A nanobody against a LytTR family transcriptional regulator

A tyrosine marked the site on this target, a LytTR family transcriptional regulator from Mangrovimonas sp. It sat in a loop beside an arginine, just ahead of a helix bearing two glutamates, with a patch of nonpolar side chains nearby. Nothing here was measured in the laboratory: both the structures and the effects on binding were computed.

The target sequence, possibly one domain of the protein, was: MQIEIKNILYVKSELKYVEIHTVKKKYVLRYSLAELLEIMPNDHFIQVHKSYIVNKNVVDHIGINYLLINGHEIPYSSQRKEALLKAFNFL

The starting binder, a nanobody of 117 residues, was: EVQLVESGGGLVQPGGSLRLSCVGSGRFDSVYRAGWYRQAPGQEPEFLARIELFGPAEYADSVKGRFTISRDLAKSTVYLQMDYLKPEDTAVYYCNARIPSGSTTAWGQGTQVTVSS

Structure prediction before any mutation:
């Protein structure tokens, strides 16, 4: 199975598995979020919550407690808020 | 830790086909990179094919178009389909695999492929 990195929107952790959400379909794979970050080939992905990694280039809106990606509200941890605002206020 | 066992080698006539299997145990469901290599007596090991979780399969020029690597996660197996075999393909074939937290690449023991009439 081959997953195109450019199509990945966000990743959600579910117990022993992760769900990789892409523009086309969802993949369910047996990894931790830490393992997935190690093997992902670029730096467009950032962990925003204990259970979520996002593609920072597809974030539509940064709300008070969530990121909006393709109509989905993705939570981010309050401890990460300032670092996330700097990362997305990036340029 | 991952342990690998190759199988499917044997004697085949030129022009024939074989499918090699690399069956994994242990943390095989965490393998993000797997590949096939071969070594003939007195020669350096030769890269043949590699499959990764992210990205296309890669092939050495010497086997491109004739060999196909694939993976079945449910069976914990990586395959090498070898078509249009030639006498120069005679070698011991090895698979390898890598996991995210592993300190080393895991290797199988090898399976002999002999192409002769």
């Amino acid at each position: 199975m081959q997953i195109e990195i450019k199509n990945i929107l966000y990743v959600k952790s579910e117990l022993k598995y992760v769900e990789i959400h892409t523009v086309k379909k969802k993949y369910v794979l047996r990894y931790s979020l830490a393992e997935l970050l190690e093997i992902m080939p670029n730096d467009h992905f950032i962990q925003v919550h204990k259970s979520y990694i996002v593609n920072k280039n597809v974030v539509d809106h940064i709300g008070i407690n969530y990121l909006l990606i393709n109509g989905h509200e993705i939570p981010y941890s309050s401890q990460r808020k300032e670092a996330l605002l700097k990362a997305f206020n990036f340029l | 830790e991952v342990q690998l066992v190759e199988s499917g080698g044997g004697l085949v006539q030129p022009g024939g086909s074989l499918r090699l299997s690399c069956v994994g145990s242990g943390r095989f469901d965490s393998v993000y990179r797997a590949g096939w290599y071969r070594q003939a007596p007195g020669q350096e090991p030769e890269f043949l094919a590699r499959i990764e979780l992210f990205g296309p399969a890669e092939y050495a020029d010497s086997v491109k178009g004739r060999f196909t690597i694939s993976r079945d996660l449910a069976k914990s197996t990586v395959y090498l389909q070898m078509d249009y075999l030639k006498p120069e393909d005679t070698a011991v074939y090895y698979c390898n695999a890598r996991i995210p937290s592993g300190s080393t690449t895991a290797w199988g023991q090898g399976t002999q492929v002999t192409v002769s009439s």

Residues are numbered sequentially along each chain, not by an antibody scheme. At the outset, the binder's CDR1 formed salt bridges with target Arg30 and Glu35, CDR2 lay against the nonpolar patch, and CDR3 met target Tyr31 and the helix. Each trial applied one or more swaps to the best design so far, the incumbent, and was judged against it.

Trial 1. E58K/I99R placed positive charges in CDR2 and CDR3, where neither binder Glu58 nor Ile99 had any lasting contact with the target. The pair was predicted to be helpful and was carried forward. Lys58 still made no steady contact, while Arg99 grazed target Glu35. A more positive binder may have suited the acidic helix, but the two swaps could not be credited separately.

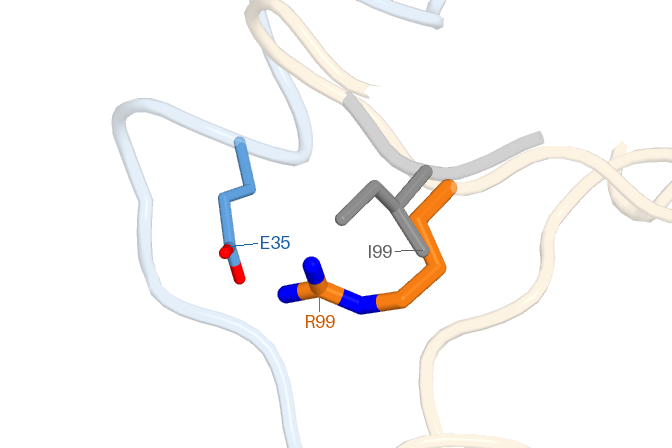
I99R beside target Glu35, with the old side chain in gray, the new one in orange and the target in blue. Dashes in these pictures mark polar contacts in a single prediction; the text goes by what most predictions agree on, which may be fewer bonds.

Trial 2. L53H/P56T altered CDR2. Binder Leu53 had packed against target Ile3, Leu29 and Tyr31 and shared a backbone-to-backbone hydrogen bond with Ile3, while Pro56 only brushed target Gln2. Computed binding went down sharply, and the incumbent stood. The variant had no reliable docked position. Histidine may have been too polar for leucine's greasy surroundings, though losing the proline could also have loosened the loop.

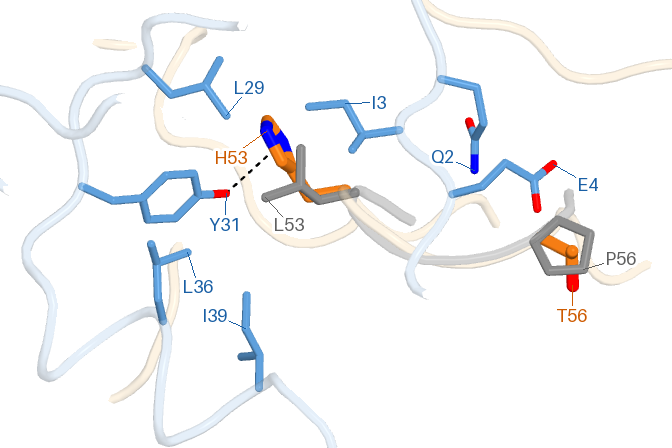
L53H/P56T with target Gln2, Ile3, Leu29, Tyr31 and Ile39.

Trial 3. G55A/G102R replaced two binder glycines: Gly55 in CDR2, which lightly touched target Gln2 and Ile3, and Gly102 in CDR3, which had no steady partner. The result was a predicted gain, and both swaps were kept. Ala55 just reached Gln2, and Arg102 formed no lasting contact, so the contacts offered no explanation. Stiffer loops or the extra positive charge were possible causes.

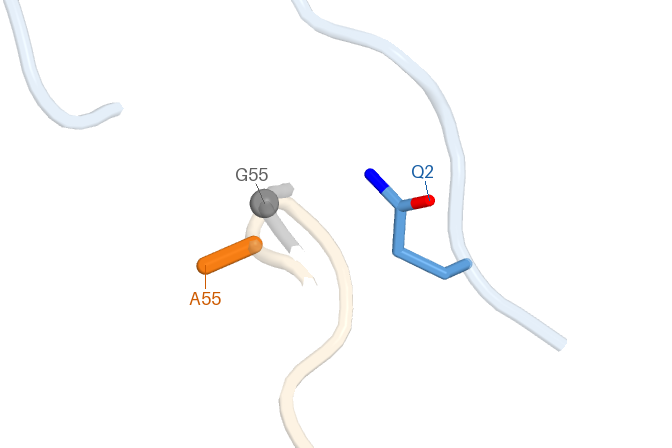
G55A next to target Gln2.

Trial 4. T105D put an acid in CDR3, at a binder position with no steady contact with the target. Computed binding went up, making this the new incumbent. Asp105 also stayed clear of the target. The one change noted elsewhere brought binder Arg27 close to the like-charged target Arg30, which hardly accounted for the improvement.

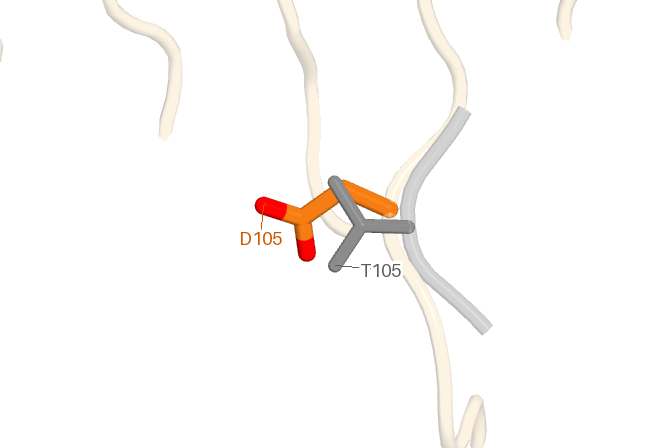
T105D, with no target residue near enough to be drawn.

Trial 5. P100F enlarged the CDR3 proline that nestled against target Tyr31, Glu35 and Ile39. The swap was predicted to be very harmful and was dropped. The complex could no longer be modelled with confidence. Proline is compact and restrains its own backbone, and phenylalanine probably offered neither the fit nor the loop shape that this spot required.

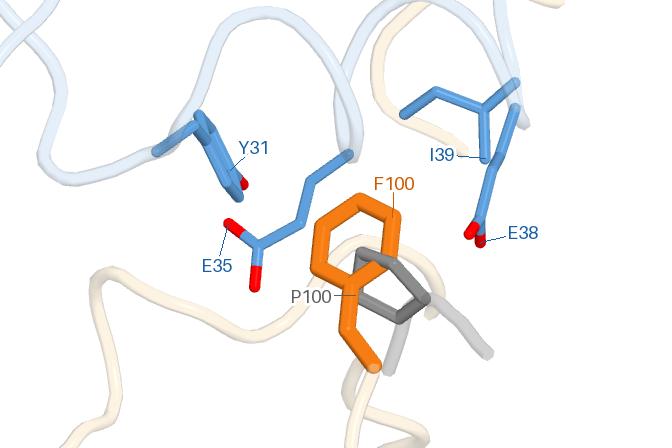
P100F among target Tyr31, Glu35, Glu38 and Ile39.

Trial 6. L53P acted on the binder leucine that lay against target Ile3, Leu29 and Tyr31 and paired its backbone with that of Ile3. A large predicted loss followed, with no dependable pose. Proline is nonpolar, but it has less reach than leucine, lacks an amide hydrogen and restricts the backbone. It may therefore have spoiled both the packing and the pairing.

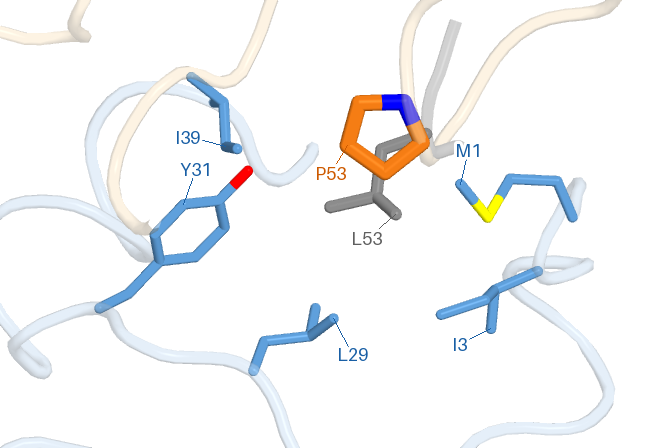
L53P with target Met1, Ile3, Leu29, Tyr31 and Ile39.

Trial 7. L53D brought a short, charged side chain to the same binder position, amid target Ile3, Leu29 and Tyr31. Computed binding fell steeply, and Leu53 was retained. Again no convincing complex emerged. Burying a carboxylate among nonpolar groups costs it water without supplying a partner. Taken together, the swaps here suggested a need for a nonpolar side chain of adequate reach on an ordinary backbone.

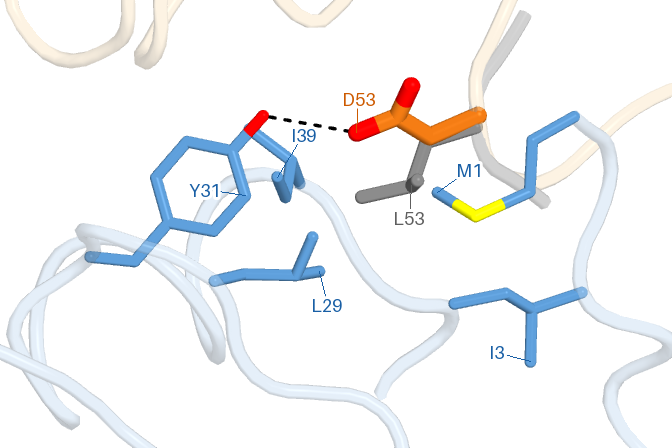
L53D with target Met1, Ile3, Leu29, Tyr31 and Ile39.

Trial 8. V31T exchanged a methyl for a hydroxyl in CDR1, where binder Val31 hydrogen-bonded through its backbone to target Tyr31. The swap was predicted to be harmless but no improvement, so the incumbent kept its valine. Thr31 made the same bond. A backbone contact can plausibly survive a change of side chain, especially between two of such similar shape.

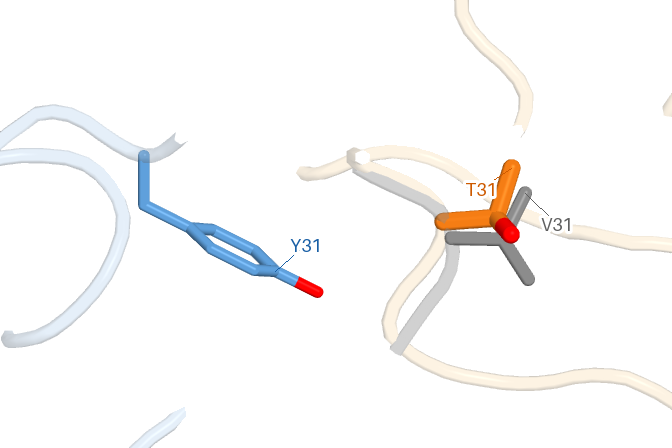
V31T beside target Tyr31.

Trial 9. V31S/F54Q combined a change at binder Val31, the backbone partner of target Tyr31, with one at Phe54 in CDR2. That ring had been surrounded by target Ile3, Ile5, Ile8, Ile20, Leu36, Ile39, Met40 and Pro41. The pair was predicted to be severely harmful and was discarded. No trustworthy pose was found. A polar amide in so oily a pocket was the likelier culprit, although the serine was not tested alone.

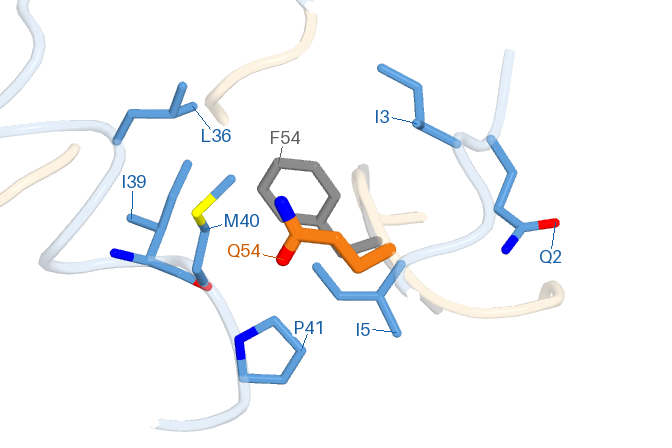
F54Q laid onto the incumbent's pose, with target Ile3, Ile5, Leu36, Ile39, Met40 and Pro41.

Trial 10. F54L substituted a smaller nonpolar side chain for the binder ring in that same pocket. This brought a predicted loss, and Phe54 stayed. Leu54 still packed against target Ile5, Ile39 and Met40, but no longer against Ile3, Ile8, Ile20, Leu36 or Pro41. Binder Pro100 also lost its packing on target Ile39. Being hydrophobic was apparently not enough, as the pocket also needed filling.

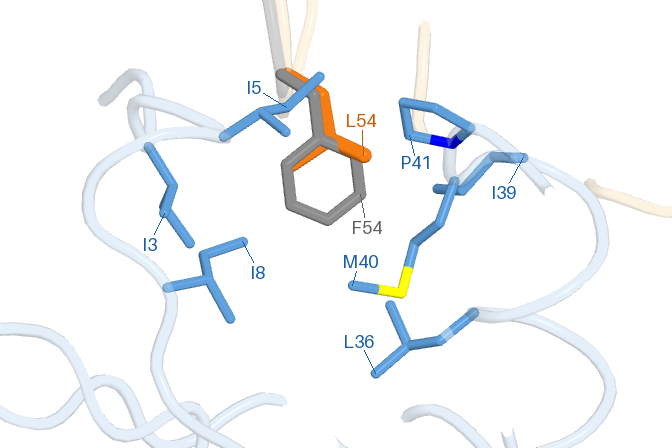
F54L with target Ile3, Ile5, Ile8, Leu36, Ile39, Met40 and Pro41.

Trial 11. R99E reversed the charge of the CDR3 residue that grazed target Glu35. Computed binding dropped heavily, leaving Arg99 in place. Glu99 had no steady contact, and the loss came even though binder Arg27 gained a salt bridge with Glu35 and a hydrogen bond to the backbone of target Arg30. Repulsion from the acidic helix was a reasonable explanation, since charges act beyond touching distance.

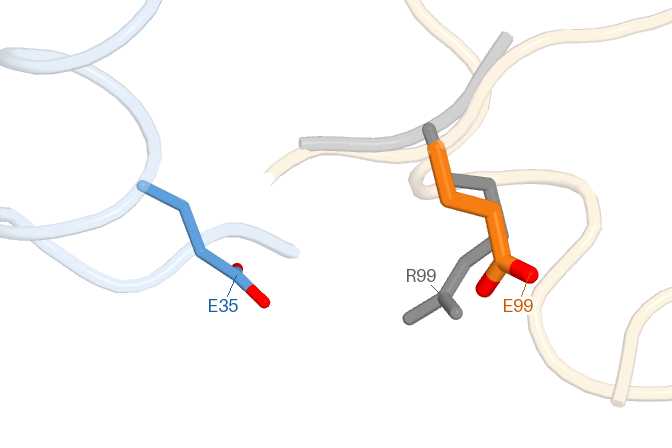
R99E near target Glu35.

Trial 12. P100R offered a positive charge in place of the binder proline packed against target Tyr31, Glu35 and Ile39. The outcome was a large predicted loss, and the swap was not adopted. The variant could not be docked with confidence. Despite the nearby glutamates, a long, flexible side chain seemed unable to stand in for the small, rigid ring.

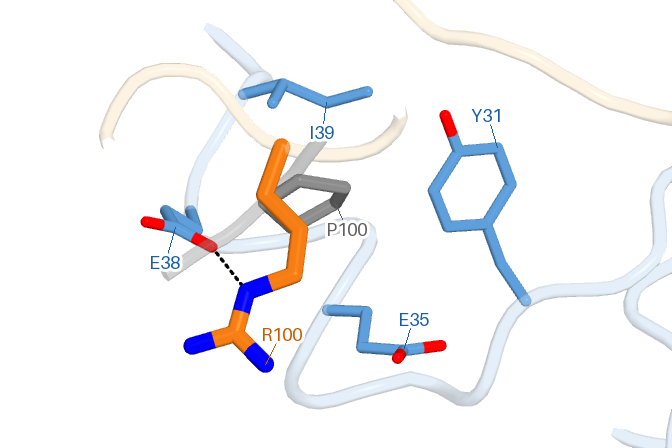
P100R among target Tyr31, Glu35, Glu38 and Ile39.

Trial 13. S30N lengthened a polar residue of CDR1, binder Ser30, which had made only glancing contact with target Arg30 and Tyr31. It was predicted to be helpful and joined the incumbent. Asn30 hydrogen-bonded to target Glu35 and, through its backbone, to Tyr31. Binder Arg27 also came to pack against target Arg30 and bond to its backbone. The amide probably reached a partner that serine could not, helping to seat the whole loop.

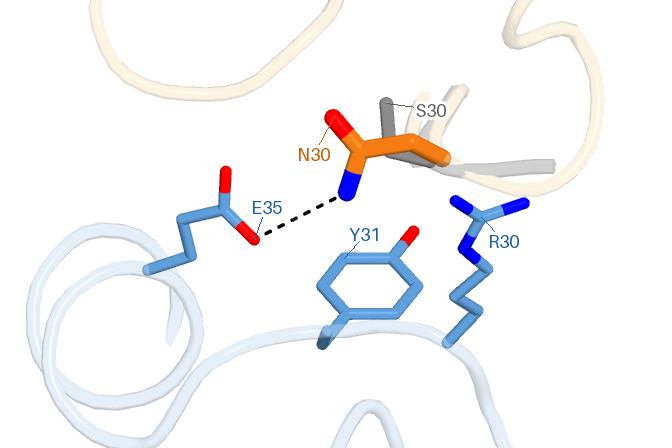
S30N with target Arg30, Tyr31 and Glu35.

Trial 14. N30L put a nonpolar side chain of similar size where binder Asn30 bonded to target Tyr31 and Glu35. Computed binding went far down, so the asparagine remained. No reliable pose survived. Leucine cannot donate a side-chain hydrogen bond and may have crowded the glutamate away from water, a penalty that the small, polar serine would have avoided.

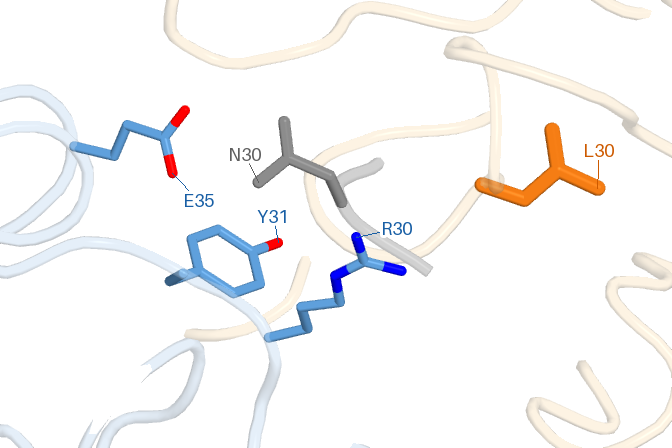
N30L laid onto the incumbent's pose, with target Arg30, Tyr31 and Glu35.

Trial 15. A55S/P100D changed binder Ala55, which skimmed target Gln2, and Pro100, which rested on target Tyr31, Glu35 and Ile39. The combination was predicted to be highly harmful and was set aside. Ser55 touched Gln2 as lightly as before, but Asp100 sat close to the like charges of target Glu35 and Glu38. The interface also shifted: binder Arg27 left target Arg30, binder Arg99 formed hydrogen bonds with Arg30 and Tyr31, and binder Leu73 met target Tyr27. Repulsion and the missing proline were the likely causes, though neither swap was isolated.

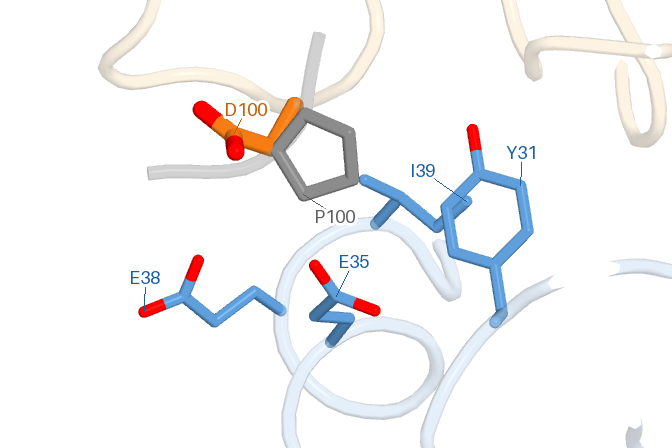
P100D among target Tyr31, Glu35, Glu38 and Ile39.

Trial 16. N30V/F54V installed valine at two binder positions, replacing the asparagine bonded to target Tyr31 and Glu35 and the phenylalanine in the nonpolar pocket. The predicted loss was large, and the incumbent was unchanged. The variant lacked a credible pose. Either swap might have sufficed, since valine has no side-chain donor for Glu35 and would fill the pocket even less than leucine.

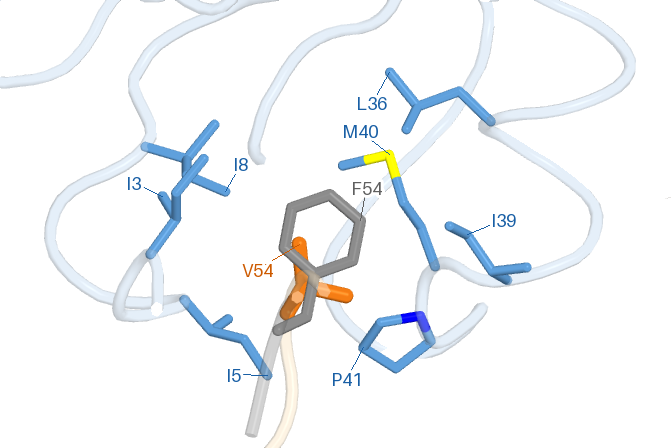
F54V with target Ile3, Ile5, Ile8, Leu36, Ile39, Met40 and Pro41.

Trial 17. D29N/Y32W modified CDR1, where binder Asp29 packed against target Arg30 in a salt bridge and binder Tyr32 leaned on target Tyr31 and Ile39. Computed binding declined greatly, and neither swap was kept. The placement of the binder became uncertain. Asparagine removed the charge needed for the bridge and tryptophan may have been too bulky, but their shares could not be separated.

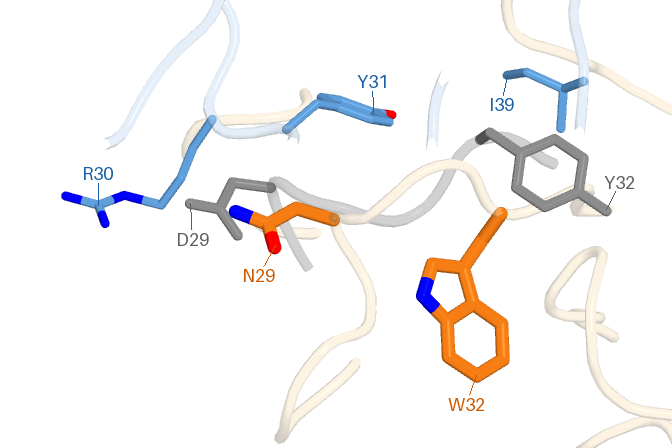
D29N/Y32W with target Arg30, Tyr31 and Ile39.

Trial 18. R27Y replaced the CDR1 arginine that packed against target Arg30 and hydrogen-bonded to its backbone, with their positive charges close together. The swap was predicted to be harmful and was not retained. Tyr27 preserved the packing and removed the like-charge pairing, but lost the hydrogen bond. That bond, or the arginine's general attraction to the acidic helix, may have outweighed the local repulsion.

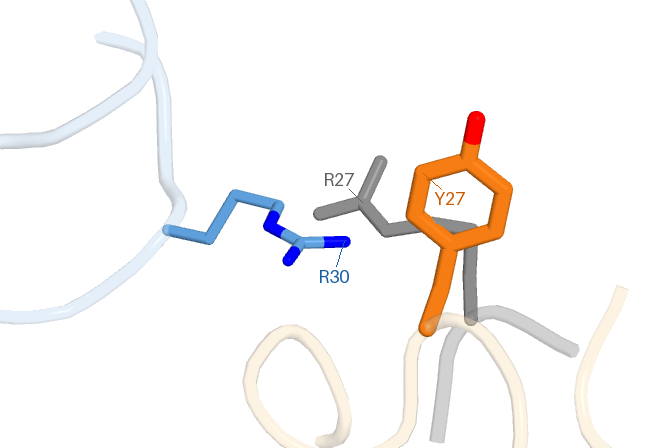
R27Y beside target Arg30.

The best design overall was the incumbent established in trial 13, carrying S30N/G55A/E58K/I99R/G102R/T105D. Its predicted binding was far better than that of the start, and its interface was modelled with confidence.

Its sequence was: EVQLVESGGGLVQPGGSLRLSCVGSGRFDNVYRAGWYRQAPGQEPEFLARIELFAPAKYADSVKGRFTISRDLAKSTVYLQMDYLKPEDTAVYYCNARRPSRSTDAWGQGTQVTVSS

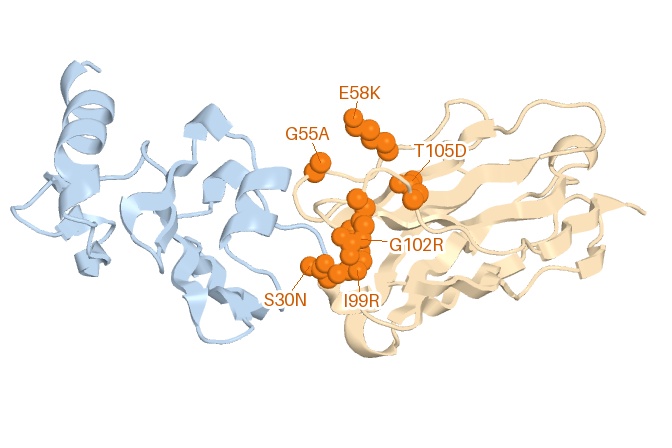
The whole final complex, with the target in pale blue, the binder in pale orange and the side chains that differ from the start as orange spheres.

The predictions favored a binder built around three nonpolar residues. Phe54 supplied a large ring for the pocket lined by target Ile3, Ile5, Ile8, Ile20, Leu36, Ile39 and Met40. Leu53 covered target Ile3, Leu29 and Tyr31 while pairing with the backbone of Ile3. Pro100 provided a compact, rigid fit against target Tyr31, Glu35 and Ile39.

Around this core, the predictions favored polar partners: an amide at binder position 30 for target Glu35, and arginine over tyrosine at 27 for the backbone of target Arg30. Binder position 31 worked through its backbone and accepted valine or threonine. The best design also held binder Asp29 against target Arg30, Tyr32 against target Tyr31 and Ile39, and Ser101 against target Glu38, although none was tested alone.

The changes to avoid, on these predictions, were a polar residue or proline at binder position 53, a smaller side chain at 54, a bulky or charged one at 100, a nonpolar one at 30, and an acid at 99, near the target's glutamates.